Nanobody substitutions against a fungal HIT domain

The site on this HIT domain-containing protein from Pezizomycotina posed a mixed chemical problem. Hydrophobic side chains lay beside a cluster of histidines and an acidic loop, so a binder had to cover nonpolar surface while satisfying the polar groups around it. All structures and binding effects described here were computed, not measured.

Target sequence: MITFSTWQAFEDEHLDNKSLQLVIPKHHGAKLTDIPDDQLSEILPVVKKLASATGAENYNLLQNNGRLAHQVVDHVHFHMIPKPNPEEGMGIAWPAQKGDMDKLKQLHEALKSKM

Starting nanobody, the first lead: QVQLQESGGGLVQAGGSLRLSCAASGNISRSFVMGWYRQAPGKEREFVAGIWPDITYYADSVKGRFTISRDNAKNTVYLQMNSLKPEDTAVYYCAALSDSLGLGYWGQGTQVTVSS

Backbone model:
């Protein structure tokens, strides 16, 4: 276990993936939006340190929010998932859909008005 | 494959204490969250406390009254419940959860009844 100021990192031993890391905030929050911003600002530097220390060249950083997004644990956590070859690591499937530029414009303006 | 067995439930007067235990059989890696949930009659199951791996966290309704701990040598998780209130009356479930496997293991539950 590796301890940072507001986060802890440790190995995930469930899968055959080697050097898979879990990164967990000390502050409790069920969703990403529950974690204070000053603690969230630490996560990317922590992942950068872990990537360097493990020597991972290819990897995914994943954080799931909500049951439909495969969150089962009710505490925020990040996965650092090395992809050392095509057979190991995370597979990503993004089903392609035909784009609708008018709908995308509407989504953009709606989002922009809420920022 | 994991099996969880709760014990330590019972009837207690308000202001009293109980200690729940959850014995795990099988291989639980430290990437599993061990936790406690509860369900009162007619209500949805709600989160109570979790430990992962050394970080403890609690629902607001039990903070300061309940303490989760574990003994790795015994493969057992505990919930110390102090200053019990009638609204703590529920069936308490032990859980072992892993997002990486998309898995959850649950115990049978143990009844806690707090009388006024």
């Amino acid at each position: 276990m590796i301890t940072f100021s507001t986060w802890q990192a440790f190995e995930d031993e469930h899968l055959d993936n080697k050097s898979l890391q879990l990164v967990i905030p000390k502050h409790h929050g069920a969703k990403l939006t529950d974690i204070p911003d000053d603690q969230l600002s630490e996560i990317l530097p922590v992942v950068k340190k872990l990537a360097s220390a493990t020597g991972a060249e290819n990897y995914n950083l994943l954080q799931n929010n909500g049951r439909l997004a495969h969150q089962v644990v009710d505490h925020v956590h990040f996965h650092m998932i090395p992809k050392p070859n095509p057979e190991e690591g995370m597979g990503i499937a993004w089903p392609a859909q035909k784009g609708d530029m008018d709908k995308l414009k509407q989504l953009h303006e709606a989002l922009k008005s809420k920022m | 494959q994991v099996q969880l067995q709760e014990s330590g439930g019972g009837l207690v007067q308000a202001g009293g204490s109980l200690r729940l235990s959850c014995a795990a059989s099988g291989n639980i890696s430290r990437s599993f969250v061990m936790g406690w949930y509860r369900q009162a009659p007619g209500k949805e199951r709600e989160f109570v406390a979790g430990i992962w791996p050394d970080i403890t966290y609690y629902a607001d309704s039990v903070k300061g009254r309940f303490t989760i701990s574990r003994d790795n040598a015994k493969n057992t998780v505990y919930l110390q419940m102090n200053s019990l209130k009638p609204e703590d009356t529920a069936v308490y479930y032990c859980a072992a959860l892993s997002d990486s496997l998309g898995l959850g293991y649950w115990g049978q539950g143990t009844q806690v009844t707090v009388s006024s």

Residues are numbered sequentially along each chain, not by an antibody scheme. Each variant was made from the current lead and compared with it.

Variant 1. With Y57H present, the binder's hold on the target was predicted to loosen. Tyr57, in CDR2, had packed against target His28 and His75. The histidine variant had no reliable pose, so contacts could not explain the loss.

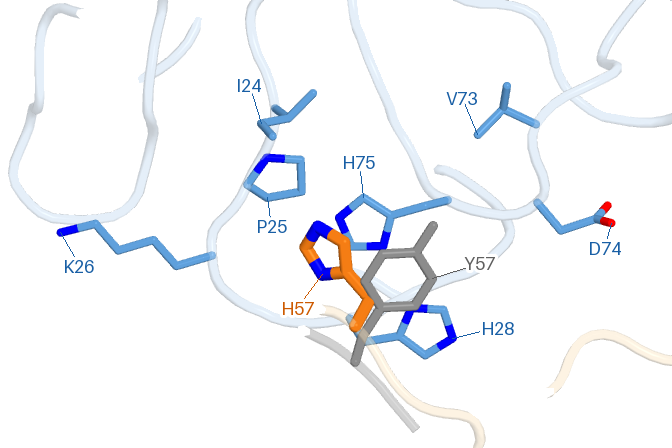
Y57H near target His28 and His75, with the old side chain gray, the new one orange and target residues blue. Only one of the repeated predictions is pictured each time, with dashes for its possible hydrogen bonds; a bond that most other predictions lack is treated as absent in the text.

Variant 2. Y58H gave a computed affinity matching the lead's. Either ring at this CDR2 position only grazed target His28, so little was probably at stake. Binder Arg30 gained a contact with target Glu13, but the lead was retained.

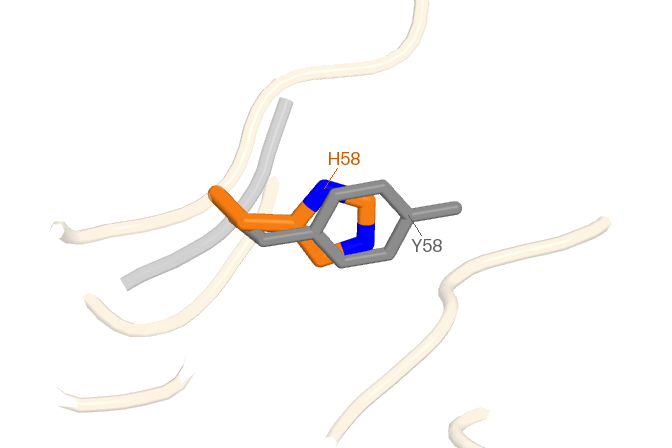
Y58H, with no target residue close enough to be drawn.

Variant 3. W52R/L103V was predicted to be a weaker binder. Trp52 of CDR2 had lain against target Phe10, Leu22, Ile24, Val73 and His77, whereas Leu103 of CDR3 only brushed target Val72. No dependable pose emerged. Putting a charge in that largely nonpolar patch was the likelier cause, although neither substitution was tested alone.

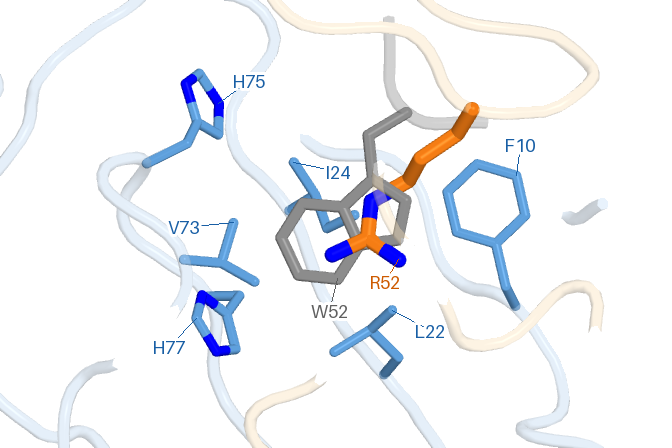
W52R among target Phe10, Leu22, Ile24, Val73, His75 and His77.

Variant 4. The Y57Q variant's predicted affinity decreased. It could not be placed confidently on the target. A flexible amide was presumably a poor replacement for the tyrosine ring against target His28 and His75.

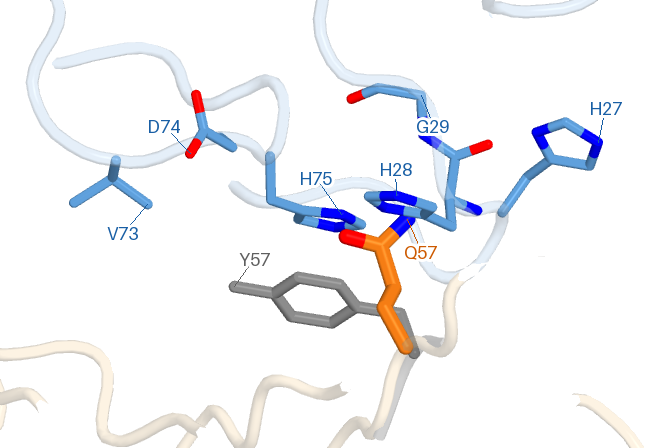
Y57Q laid onto the earlier design's pose, near target His28, Asp74 and His75.

Variant 5. With D99E, the modelled hold stayed about the same. Asp99, in CDR3, had hydrogen-bonded to target His77 and the backbone of Val72 and Val73. The longer glutamate lost the Val73 bond and the packing on His77 but kept the other contacts. It was not carried forward.

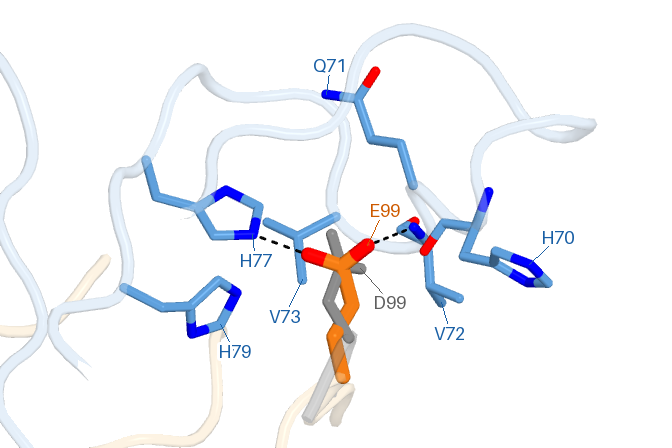
D99E beside target Gln71, Val72, Val73 and His77.

Variant 6. S31G/S100A left predicted affinity level with the lead's. Both serines, in CDR1 and CDR3 respectively, had hydrogen-bonded to target Asp12. Gly31 hardly reached the target, while Ala100 packed on target Leu15 and framework Tyr37 gained packing on target Asp74. Either these exposed bonds were worth little or the new packing offset their loss. The lead stood.

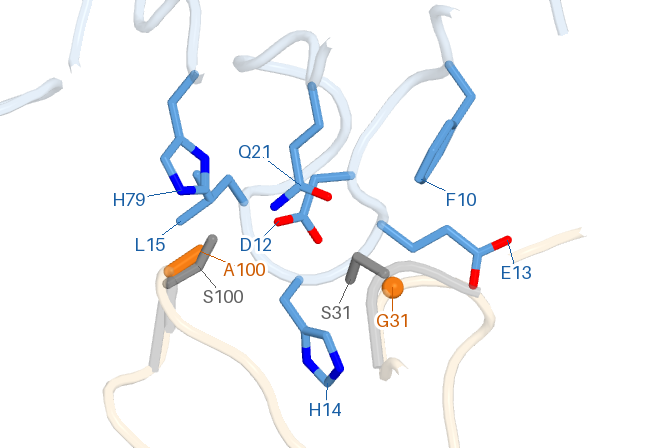
S31G and S100A near target Asp12, His14 and Leu15.

Variant 7. Y58W/D99S was predicted to be a stronger binder and became the lead. Trp58, like the tyrosine, only skimmed target His28. Ser99 gave up the aspartate's backbone bonds but hydrogen-bonded to target His79 as well as His77. Binder Ser29 gained packing on target His14, and binder Leu97 drew away from target Val72. A small hydroxyl may have suited the histidines better than a carboxylate, though the two substitutions were not separated.

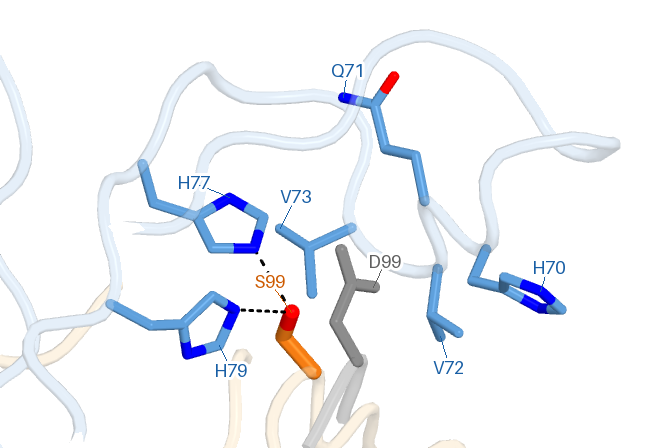
D99S near target Val73, His77 and His79.

Variant 8. The Y57E/S100R variant's predicted affinity fell sharply, and its pose was uncertain. Tyr57 had packed on target His28 and His75, while Ser100 had bonded to target Asp12 and touched Leu15. Losing the ring probably contributed, as in earlier variants, but the bulky arginine may have added to the damage.

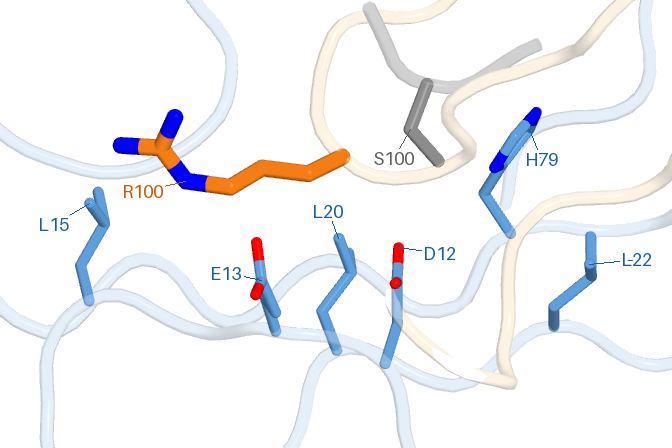
S100R near target Asp12, Glu13, Leu15 and Leu22.

Variant 9. With L97I/S99G, the hold was expected to loosen. In CDR3, Ile97 remained as marginal to target Val72 and Val73 as the leucine had been. Gly99, lacking a side chain, lost the bonds to target His77 and His79, and binder Ser29 stopped packing on target His14. The missing hydroxyl was the more plausible cause, though it was not isolated.

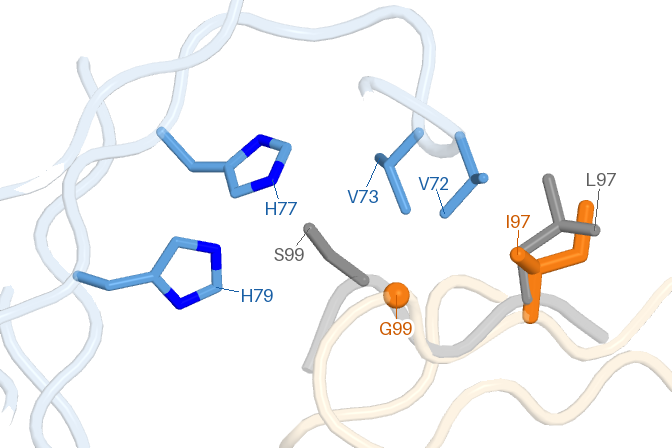
L97I and S99G near target Val72, Val73, His77 and His79.

Variant 10. P53N lowered computed affinity relative to the lead. Pro53, in CDR2, had packed on target Met1 and Phe10, but asparagine reached only Phe10. Binder Ser29 also lost its packing on target His14. Proline may have supplied both nonpolar surface and a backbone constraint next to Trp52.

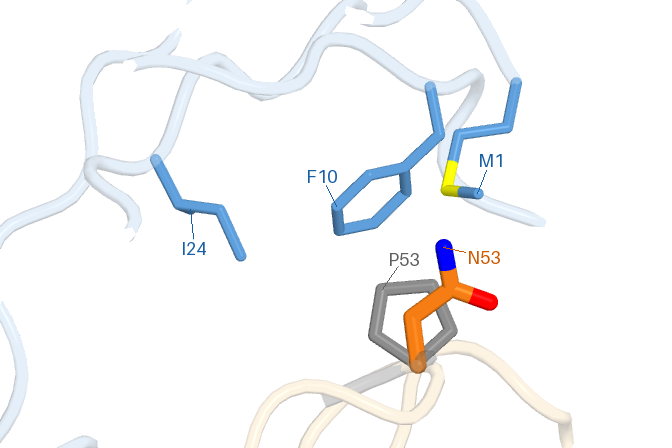
P53N beside target Met1, Phe10 and Ile24.

Variant 11. I55L was modelled as a stronger binder and was adopted as the lead. This CDR2 leucine kept the isoleucine's packing on target Ile24 and Lys26 but let go of Gln8. Binder Trp52 now reached target His75, and binder Leu97 regained target Val72. Moving the side-chain branch away from the backbone may have let neighboring residues settle more closely.

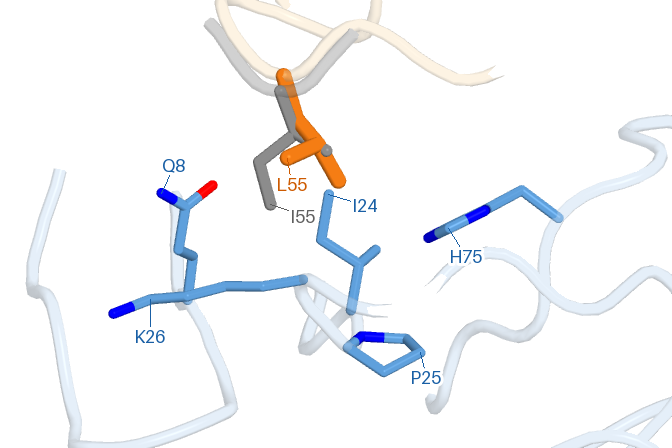
I55L near target Gln8, Ile24 and Lys26.

Variant 12. The V33A variant's predicted affinity increased, making it the new lead. Despite its smaller size, this CDR1 alanine still packed on target Val73, and binder Leu97 now did so too. The valine had perhaps crowded this spot.

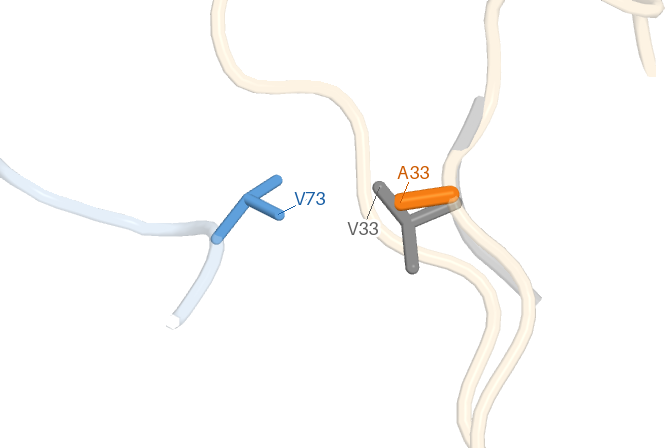
V33A beside target Val73.

Variant 13. With Y57H in this newer background, the hold was predicted to loosen. This time a pose was obtained, with histidine packing on target His28 and His75 as tyrosine had. However, framework Phe47 lost the contact it had by then formed with target Asp74. The smaller ring may have supported the surrounding packing less well.

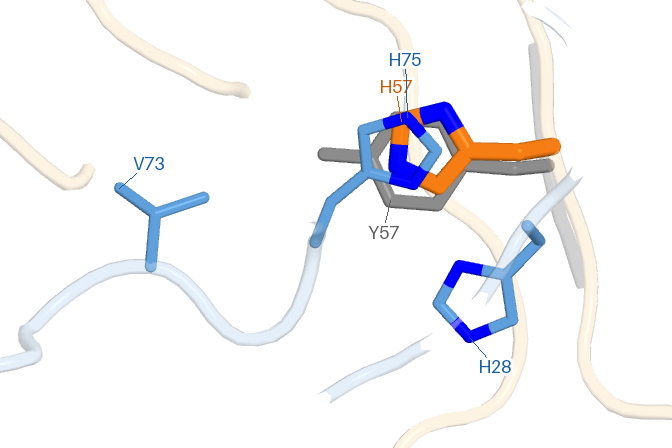
Y57H near target His28, Val73 and His75.

Variant 14. P53V/L55I put computed affinity far below the lead's. Val53 kept proline's contacts with target Met1 and Phe10, and Ile55 restored the one with target Gln8. Binder Arg30 also reached Phe10, but binder Ser31, Phe47 and Leu97 lost packing on target Asp12, His28 and Val73, respectively. The pair reversed an earlier gain and removed proline's constraint, possibly shifting the binder's seating.

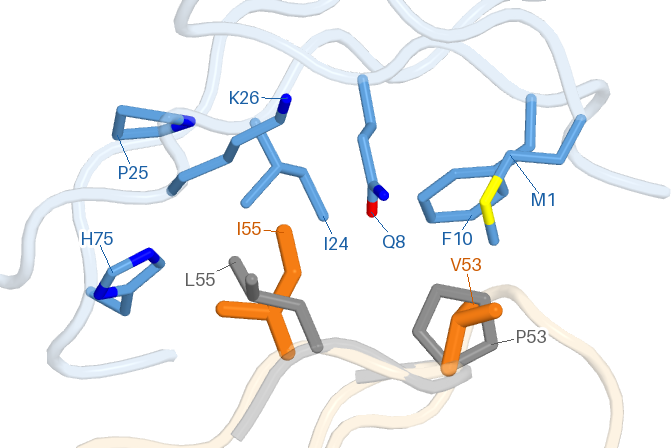
P53V and L55I near target Met1, Gln8, Phe10, Ile24 and Lys26.

Variant 15. S31G was predicted to be an equally effective binder and was not retained. In this lead, Ser31 packed on target Phe10 and Asp12 and bonded to the Glu13 backbone. Glycine surrendered those contacts, while binder Arg30 formed a salt bridge with Glu13, which may have compensated.

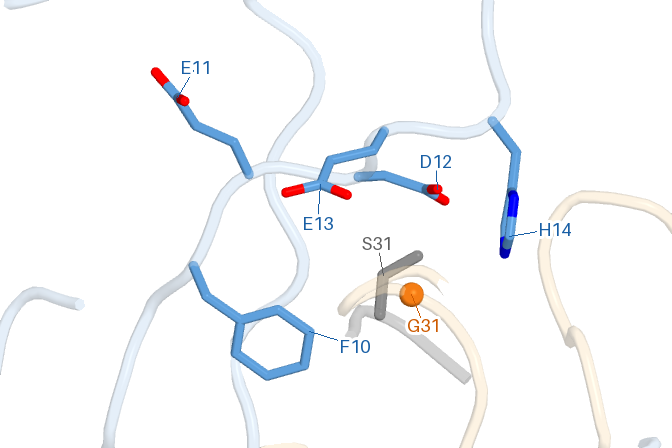
S31G near target Phe10, Asp12, Glu13 and His14.

Variant 16. The P53V variant's modelled affinity decreased. Valine still touched target Met1 and Phe10, yet binder Ser31 and Leu97 lost packing on target Asp12 and Val73, and binder Ser99 lost its bond to target His79. Nonpolar character alone thus seemed insufficient, pointing to proline's effect on loop shape. The drop was smaller than in variant 14, suggesting that L55I had contributed there.

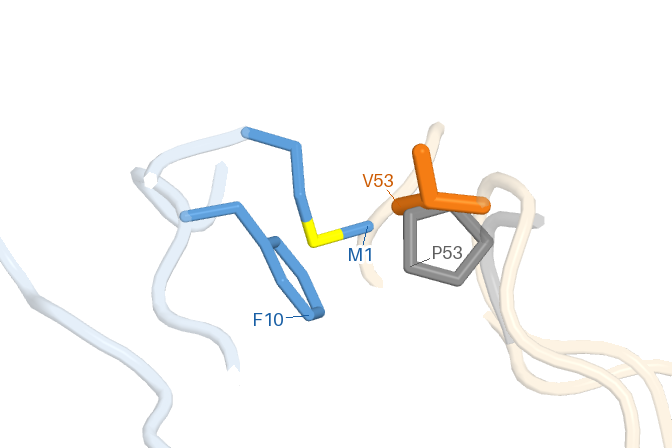
P53V beside target Met1 and Phe10.

Variant 17. With S98R, the predicted hold was essentially unchanged, and the lead remained. Ser98, in CDR3, had scarcely contacted target Val72. Arginine formed a salt bridge with target Asp12 and a hydrogen bond to the Glu13 backbone. The cost of desolvating and ordering a long charged side chain may have cancelled the benefit.

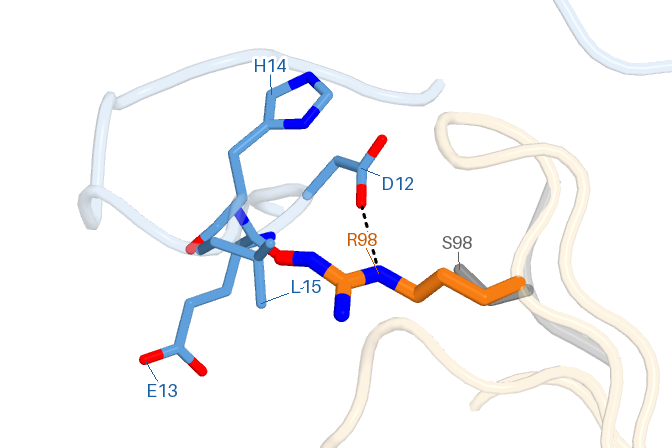
S98R near target Asp12, Glu13 and His14.

Variant 18. Y57W reduced computed affinity relative to the lead. The indole kept tyrosine's contacts with target His28 and His75, and binder Ser29 and Ser31 gained contacts around target Glu11 and His14. However, binder Phe47 lost target His28 and Asp74, and binder Leu97 lost target Val73. The larger ring may have tilted the binder away from that side of the site.

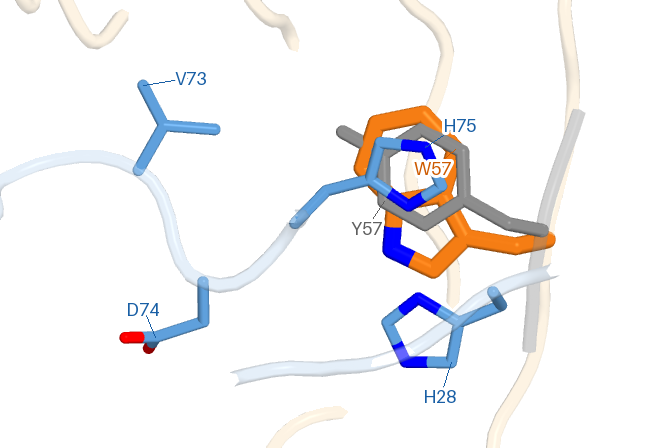
Y57W near target His28, Val73, Asp74 and His75.

The best design overall was variant 12, carrying V33A/I55L/Y58W/D99S. It was predicted to bind far better than the starting nanobody, with moderate confidence in its modelled interface.

Final sequence: QVQLQESGGGLVQAGGSLRLSCAASGNISRSFAMGWYRQAPGKEREFVAGIWPDLTYWADSVKGRFTISRDNAKNTVYLQMNSLKPEDTAVYYCAALSSSLGLGYWGQGTQVTVSS

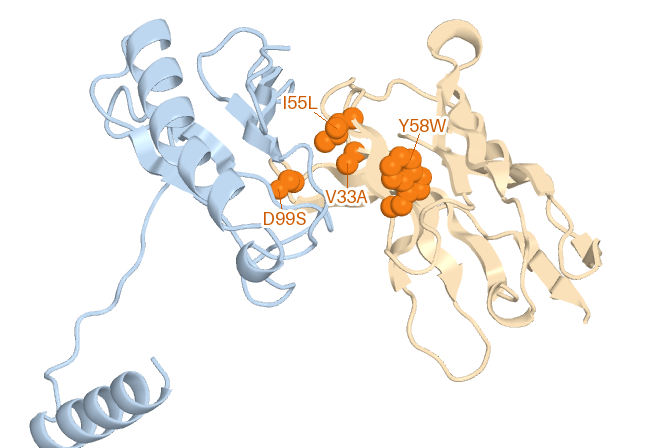
The final complex, with the target pale blue, the binder pale orange and side chains that differ from the start as orange spheres.

The predictions favored an interface built around CDR2. Binder Trp52 covered target Phe10, Leu22, Ile24 and Val73 and reached His75 and His77. Beside it, position 53 preferred proline against target Met1 and Phe10, and position 55 preferred leucine to isoleucine against target Ile24 and Lys26. Tyrosine at 57 suited target His28 and His75 better than any replacement tried.

Small side chains were favored elsewhere: alanine at binder position 33 against target Val73, and serine at 99, introduced together with Trp58, bonding to target His77 and His79. Binder Leu97 packed on target Val72 and Val73, and framework Tyr37 and Phe47 met target Asp74. Polar contacts with the acidic loop around target Asp12 appeared negotiable, since removing or adding them at positions 31 and 98 changed little. The predictions argued against replacing Pro53 or Tyr57 and, on the evidence of paired substitutions only, against arginine at 52 or glycine at 99.